User: The target is a Pseudomonas tail assembly chaperone: MAKISFQQNPTFKVDVEIPRVGGSAVKVPFTFNYLNRDQLAEFTDAEIQYSKEISDLIKDEQPSVKEVSAKAEEFQFDQLKKAINSWGFSEDLTDDNLRAVIRSAVAVPIAILDAYKGAYNKAREGNLPA
The starting nanobody, numbered sequentially, is: QVQLQESGGGLVQAGGSLRLSCAASGTIVKHFARGWYRQAPGKERELVAGISYRGSTNYADSVKGRFTISRDNAKNTVYLQMNSLKPEDTAVYYCAVNPVPTGPNPEAVAYWGQGTQVTVSS

Predicted complex (target, then binder):
Amino acid sequence: MAKISFQQNPTFKVDVEIPRVGGSAVKVPFTFNYLNRDQLAEFTDAEIQYSKEISDLIKDEQPSVKEVSAKAEEFQFDQLKKAINSWGFSEDLTDDNLRAVIRSAVAVPIAILDAYKGAYNKAREGNLPA
Amino acid sequence: QVQLQESGGGLVQAGGSLRLSCAASGTIVKHFARGWYRQAPGKERELVAGISYRGSTNYADSVKGRFTISRDNAKNTVYLQMNSLKPEDTAVYYCAVNPVPTGPNPEAVAYWGQGTQVTVSS
């Protein structure tokens, strides 16, 4: 009988429904990083911090939509860099291309993060393909 | 300024239905995730349902199959259809607006509504 390691798979796969302007959404395969307990806590703390910063900004400074959008893009870049291992877009996964994806349409980075968060608990339980 | 207007709460008998609505004002939050949380007397506020801008949904286990969250982005309004209501569903229901997808931790929520009371009699 082979020995069983306690190590979890470092990644998991999700087909992400990517919205297209003027068309139907397209499924794009992603491989996401599995975050251990400490890494997930850090990821969650970043979301809490960002939510508080946005709330304070809107309440205190009356920012433009452009200013809030720019902060959202920066936060989404940081989170997606942590989450994405590889993607099924034809372009290489680079920082520049990730920024281009985020800026291409508001709905695209949201779709990727929703898919990541929705699948994460299932991956922890072993309910998703490797 | 972000303003949230909740409506649709009330008293209903067990097995009945209610539909909650939450209209949000403010251009800045149009693309934010939305959610419903509830707080029963003597208990902590808990996630009931969340919905992303794209319409991806998540539900607490206790309401799956009975509650449905939906959104109308043109009206910047989110709805909670509550069917097969139980006395355990009695709570103040709060709508939430958040720049990231809603989750079980209420401290991560950027904006809360004032709440609407739902009372389910046996």
């Amino acid at each position: 009988m082979a020995k069983i390691s306690f190590q979890q798979n470092p990644t998991f796969k999700v087909d992400v429904e990517i919205p297209r302007v003027g068309g139907s959404a397209v499924k794009v395969p992603f491989t996401f990083n599995y975050l251990n307990r400490d890494q997930l806590a850090e990821f969650t703390d970043a979301e809490i911090q960002y939510s508080k910063e946005i709330s304070d900004l809107i309440k205190d400074e009356q920012p433009s939509v452009k200013e809030v959008s720019a902060k959202a893009e920066e936060f989404q870049f940081d989170q997606l860099k942590k989450a994405i291992n590889s993607w099924g877009f034809s372009e290489d996964l680079t920082d520049d291309n990730l920024r281009a994806v985020i800026r291409s349409a508001v709905a695209v980075p949201i779709a990727i993060l929703d898919a990541y968060k929705g699948a994460y608990n299932k991956a922890r339980e072993g309910n998703l393909p490797a | 300024q972000v303003q949230l207007q909740e409506s649709g709460g009330g008293l209903v008998q067990a097995g009945g239905s209610l539909r909650l609505s939450c209209a949000a004002s403010g251009t800045i939050v149009k693309h934010f995730a939305r959610g419903w949380y509830r707080q029963a007397p003597g208990k902590e506020r808990e996630l009931v349902a969340g919905i992303s801008y794209r319409g991806s949904t998540n539900y607490a286990d206790s309401v799956k199959g009975r509650f449905t969250i939906s959104r109308d982005n043109a009206k910047n309004t989110v709805y909670l259809q509550m069917n097969s209501l139980k006395p355990e569903d009695t709570a103040v229901y709060y709508c939430a607006v958040n720049p990231v997808p809603t989750g079980p931790n209420p401290e991560a929520v950027a904006y809360w509504g004032q709440g609407t009371q739902v009372t389910v009699s046996s």

Expert: All structures and binding outcomes here are predictions from modeled interfaces, not measurements.

User: The first trial is S52A+Y53D, written S52->A + Y53->D, in the nanobody's CDR2. What happens?

Expert: The starting design has no reliable pose, so neither old residue has known contacts. Predicted binding is reduced. The variant also fails to settle, leaving the cause unclear, and the start remains the parent.

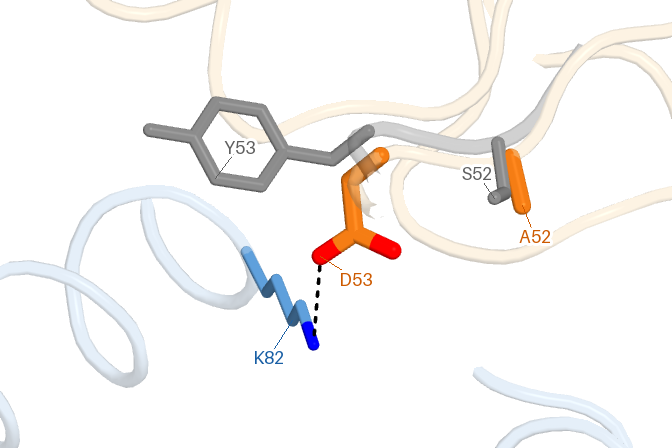
S52->A + Y53->D near target K82, with the old binder overlaid on the new pose; close-ups show old side chains gray, new ones orange and target residues blue. Here and below, any dashes link polar atoms that lie close in one sampled model; some don't hold up in repeat predictions, and the text doesn't count them.

User: What about F32->L + E107->D, in CDR1 and CDR3?

Expert: Neither has an established partner. The pair is computed to be unfavorable. Both side chains shrink, but no trustworthy pose emerges to explain the result.

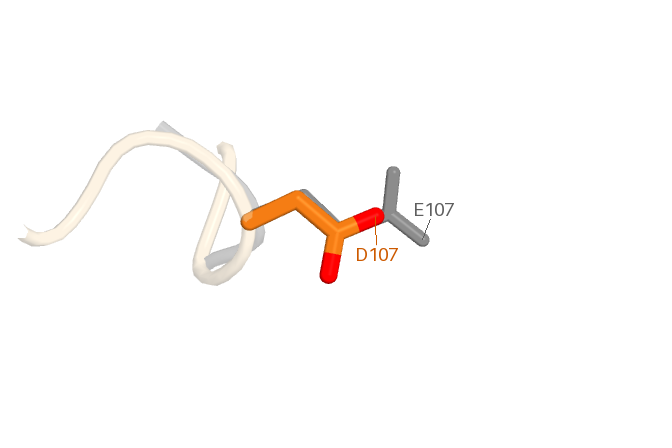
E107->D, with the old binder overlaid on the new pose and no target residue near enough to draw.

User: And A108->H, in CDR3?

Expert: The alanine's contacts are unknown. The predicted effect is negative, and the bulkier histidine leaves the placement unresolved.

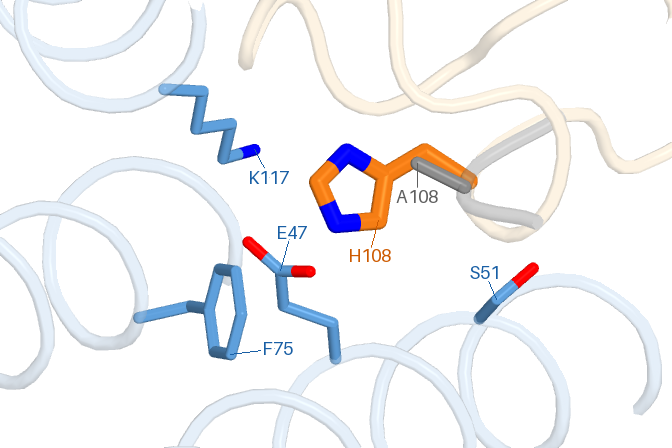
A108->H near target E47, S51, F75 and K117, with the old binder overlaid on the new pose.

User: How does S52->D do alone?

Expert: The serine still has no defined partner. Predicted affinity falls. The swap adds negative charge to CDR2, but the docking is too uncertain to blame any particular repulsion.

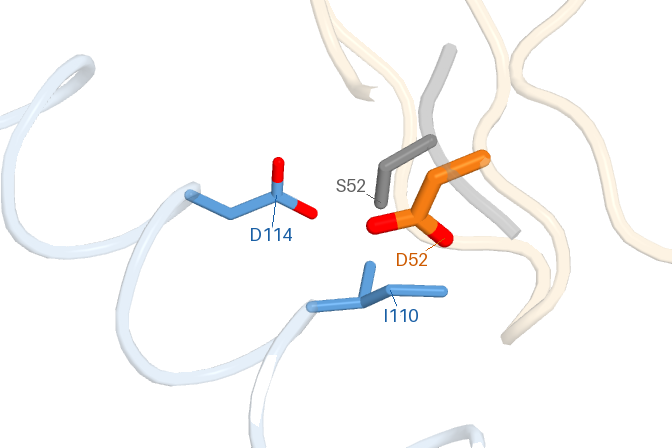
S52->D near target I110 and D114.

User: What about A108->S + A110->S, both in CDR3?

Expert: Neither alanine can be placed against the target. This variant is less likely to bind, by the model. Two added hydroxyls bring no dependable pose, so the start stays the parent.

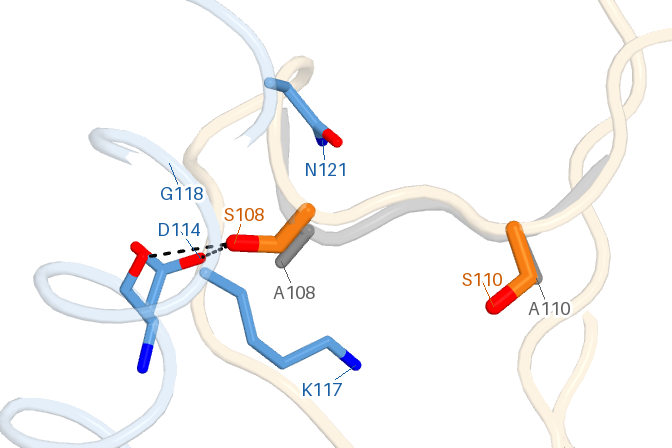
A108->S + A110->S near target D114, K117, G118 and N121, with the old binder overlaid on the new pose.

User: Next is G103->S + E107->L, again in CDR3.

Expert: Neither old residue has known contacts. Predicted binding is greatly improved, and this becomes the parent. A credible pose appears, with L107 against target I48 and S103 grazing target K117. Leucine plausibly suits that nonpolar side chain better than glutamate, while serine may stiffen the loop, but their contributions cannot be separated.

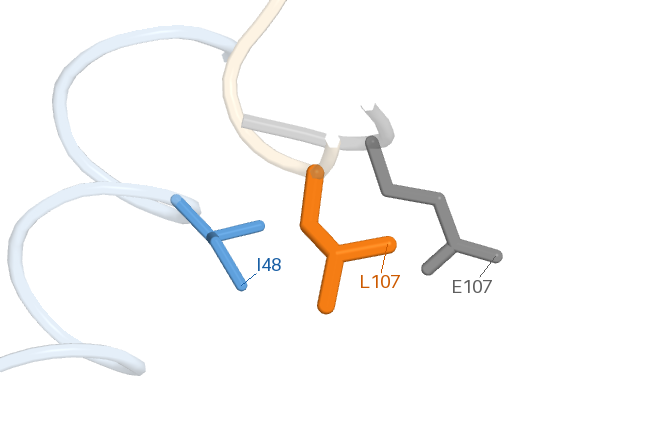
E107->L beside target I48.

User: What does R54->G + A110->G do?

Expert: In CDR2, R54 lies against target I110, A111 and D114, forming a salt bridge with D114. The binder's A110 rests on target S55 and hydrogen-bonds to it through its backbone. Predicted affinity rises, and both swaps carry forward. G54 has no lasting contact and G110 only brushes S55, so the contacts do not explain the gain. The glycines may let the loops settle more comfortably.

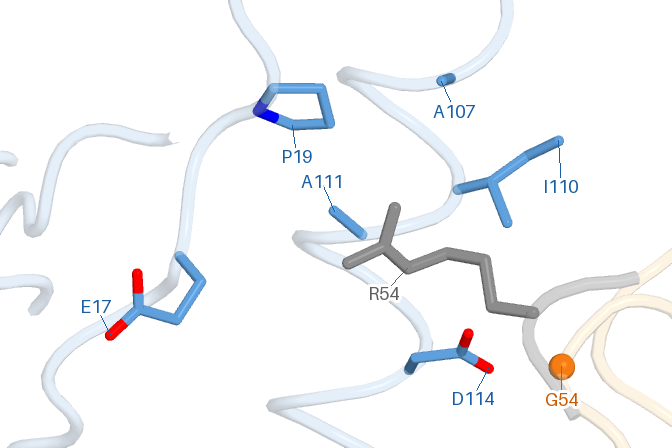
R54->G near target A107, I110, A111 and D114.

User: And I28->V + L107->F?

Expert: I28, in CDR1, sits against target I58, V65 and V68, while L107 meets target I48. The predicted effect is strongly negative. Both replacements keep those partners, and the binder's F32 gains contact with target V68. Valine may fill its patch less well, or phenylalanine may be too bulky, but the contacts do not say which.

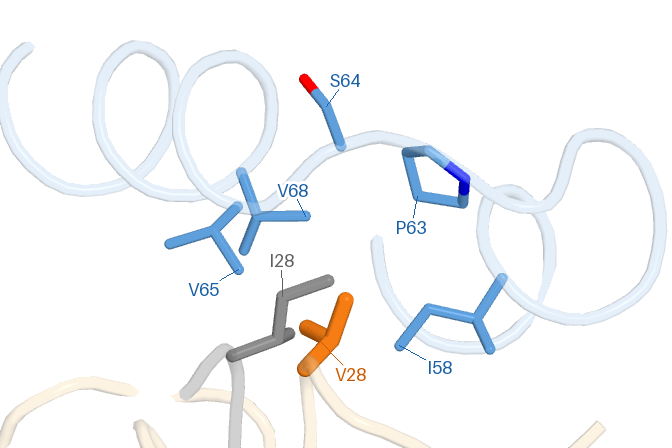
I28->V among target I58, P63, V65 and V68.

User: What about P99->D + S103->N, in CDR3?

Expert: P99 nestles against target S51 and I54, and S103 skims target K117. Predicted binding is sharply reduced, and the pose becomes unreliable. Replacing a rigid proline with a charge beside I54 could cost both loop shape and packing, though the asparagine may contribute.

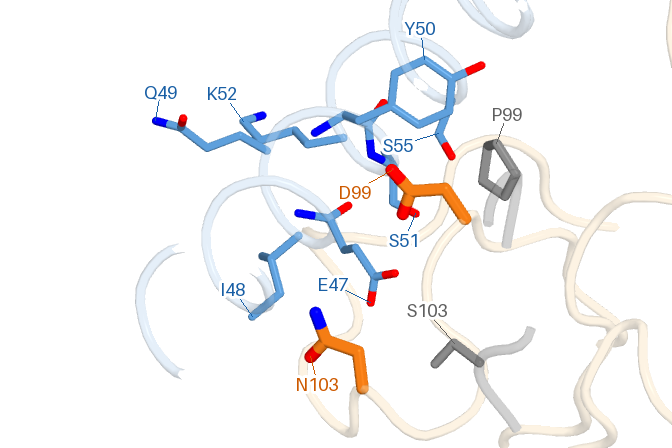
P99->D + S103->N overlaid on the parent's pose, near target E47, I48, Y50 and S51.

User: How does H31->Y + G110->A fare?

Expert: H31, in CDR1, leans on target V106, and G110 brushes target S55. The pair is computed to be highly unfavorable. Y31 meets target V65 instead, and A110 makes a backbone hydrogen bond to target S51. The binder's F32 reaches target V68 and its S103 hydrogen-bonds to target E47, but its Y53 and T102 lose their packing on target I110 and L113, respectively. The nanobody seems to shift, and either swap could be responsible.

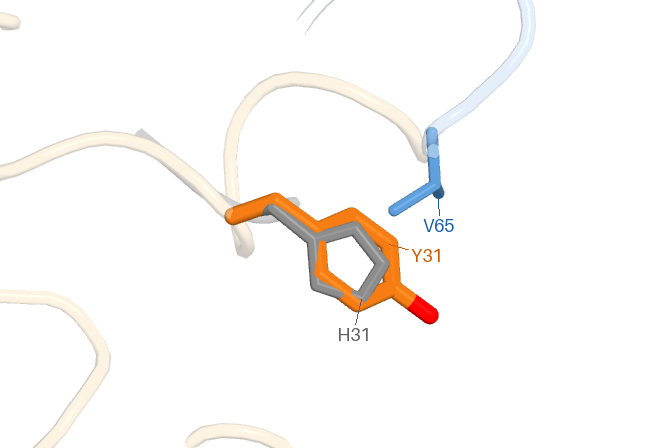
H31->Y beside target V65, with the old binder overlaid on the new pose.

User: And H31->N by itself?

Expert: The parent's histidine touches target V106. The variant is far less likely to bind, by the model, and has no convincing pose. Together with the tyrosine trial, this suggests that histidine's particular size and shape suit the site.

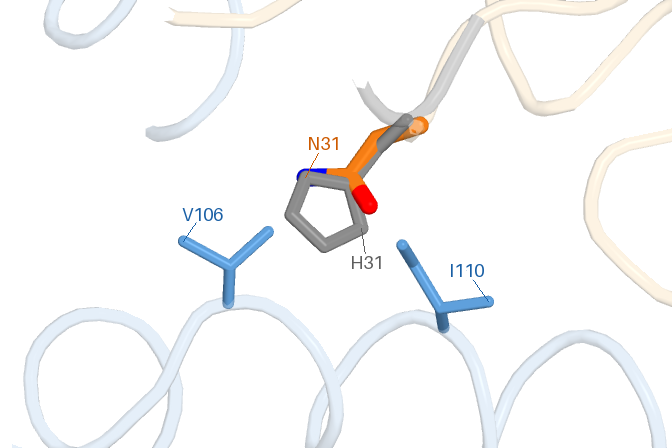
H31->N overlaid on the parent's pose, near target V106 and I110.

User: What happens with V100->R + Y111->T, in CDR3?

Expert: V100 contacts target E47 and Y50, and Y111 covers target S55 and I58. Predicted affinity falls steeply, and the model can no longer place the binder with confidence. Arginine might pair with E47 in principle, but it is much longer than valine, and threonine lacks tyrosine's broad ring. Either could spoil the fit.

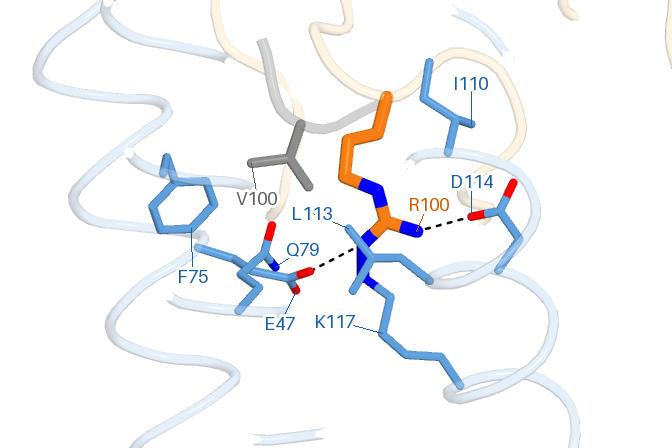
V100->R near target E47, F75, I110 and D114.

User: What about I28->H?

Expert: I28 occupies the patch formed by target I58, V65 and V68. The predicted effect is negative and large, with no dependable pose left. A polar ring probably fits poorly among these aliphatic side chains.

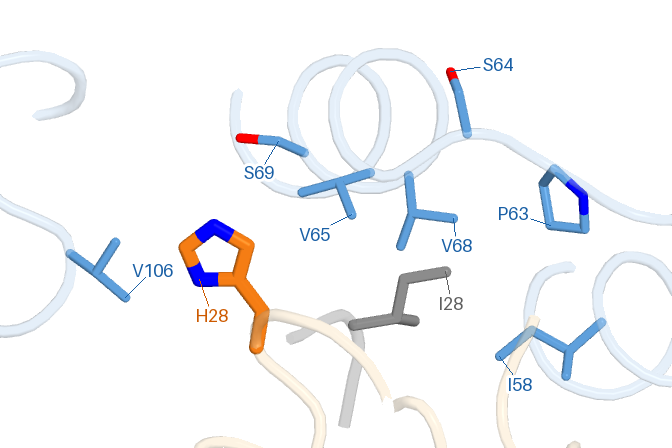
I28->H overlaid on the parent's pose, near target I58, P63, V65 and V68.

User: And G110->L?

Expert: The glycine makes only glancing contact with target S55. Predicted binding is greatly reduced. Leucine presses against S55, and the binder's F32 again picks up target V68. Added bulk may nudge the nanobody out of position, which would also fit the G110->A pairing and the earlier gain involving glycine.

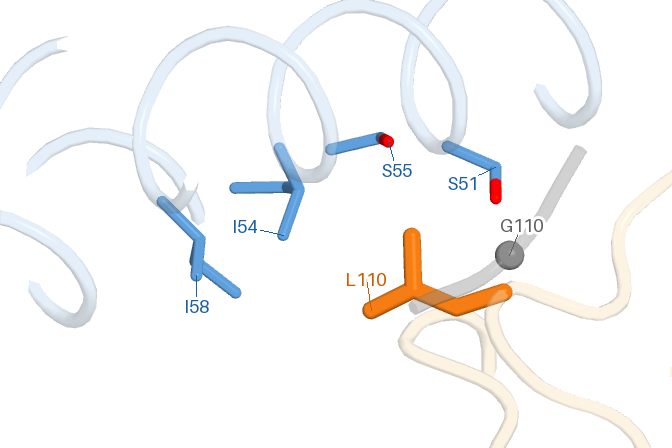
G110->L near target S51, I54, S55 and I58.

User: What does P104->F do, in CDR3?

Expert: The proline has no persistent contact with the target. The swap is computed to be favorable, making this the parent. Phenylalanine has no regular partner either, so any explanation is tentative. Removing proline's backbone constraint may help neighboring residues sit better.

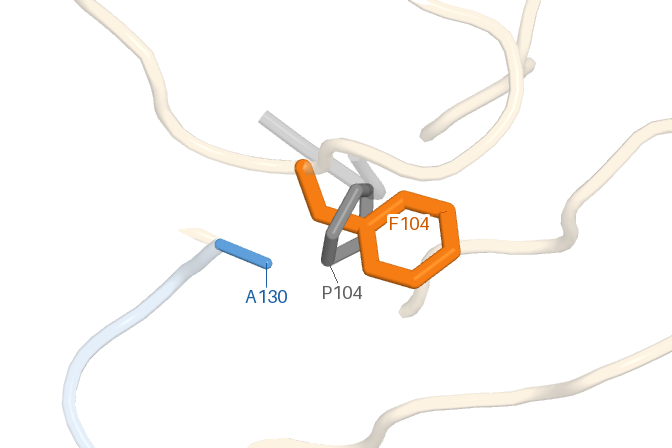
P104->F near target A130.

User: How about S103->L + L107->E?

Expert: S103 lightly touches target E47 and K117, and L107 rests on target I48. Predicted affinity falls, so the parent stays. L103 lies against target K117 and makes backbone hydrogen bonds to it and to target D114. E107 still reaches I48, and the binder's N105 hydrogen-bonds to target E47. However, the binder's T102 loses its packing and backbone hydrogen bond with K117. That loss, or the charge beside I48, may outweigh the new bonds.

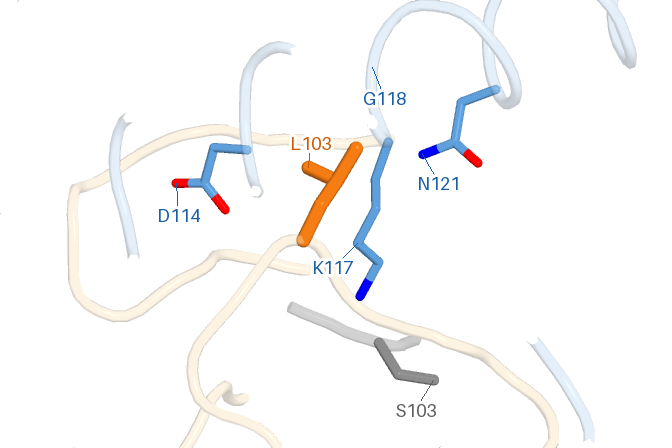
S103->L near target D114, K117, G118 and N121, with the old binder overlaid on the new pose.

User: Which design is best overall?

Expert: The one carrying R54->G + G103->S + P104->F + E107->L + A110->G. Its modeled interface is confident, and its predicted binding is greatly improved over the start: QVQLQESGGGLVQAGGSLRLSCAASGTIVKHFARGWYRQAPGKERELVAGISYGGSTNYADSVKGRFTISRDNAKNTVYLQMNSLKPEDTAVYYCAVNPVPTSFNPLAVGYWGQGTQVTVSS

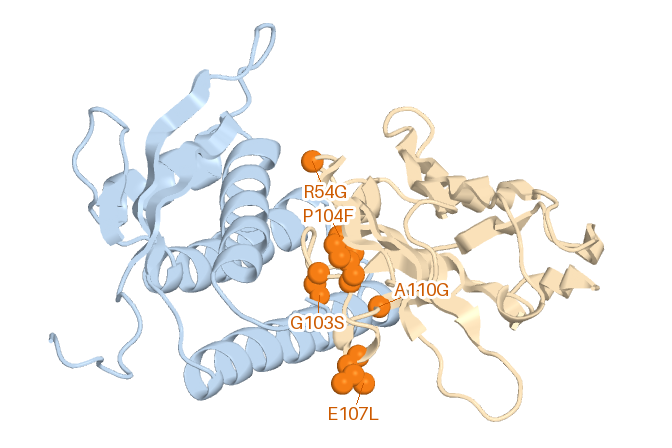
The final complex, with the target pale blue, the binder pale orange and side chains that differ from the start as orange spheres.

User: What does this target want from a binder?

Expert: The predictions favor closely fitted, largely nonpolar contacts along its helices. In CDR1, they favor isoleucine at 28 against target I58, P63, V65 and V68, and histidine at 31 against target V106. The binder's T27 and F32 extend that surface onto V65 and I58.

In CDR3, compact P99 and V100 cover target E47, Y50, S51 and I54. L107 and A108 meet target I48, while the aromatic Y111 spans target S55 and I58. The binder's Y53, P101 and T102 gather around target I110. Small hydroxyl side chains supply hydrogen bonds, from S52 to target D114 and from T102 to target K117. Most of these positions are never varied alone, so their individual importance is uncertain.

The model also favors glycine at binder position 110 and phenylalanine over proline at 104, and it does not require R54's salt bridge. It disfavors a polar ring at 28, asparagine at 31 and bulk at 110. Charges at 99, 100 or 107 look risky, though the evidence comes from paired swaps. Extra contacts do not ensure better predicted binding, especially when existing ones are displaced.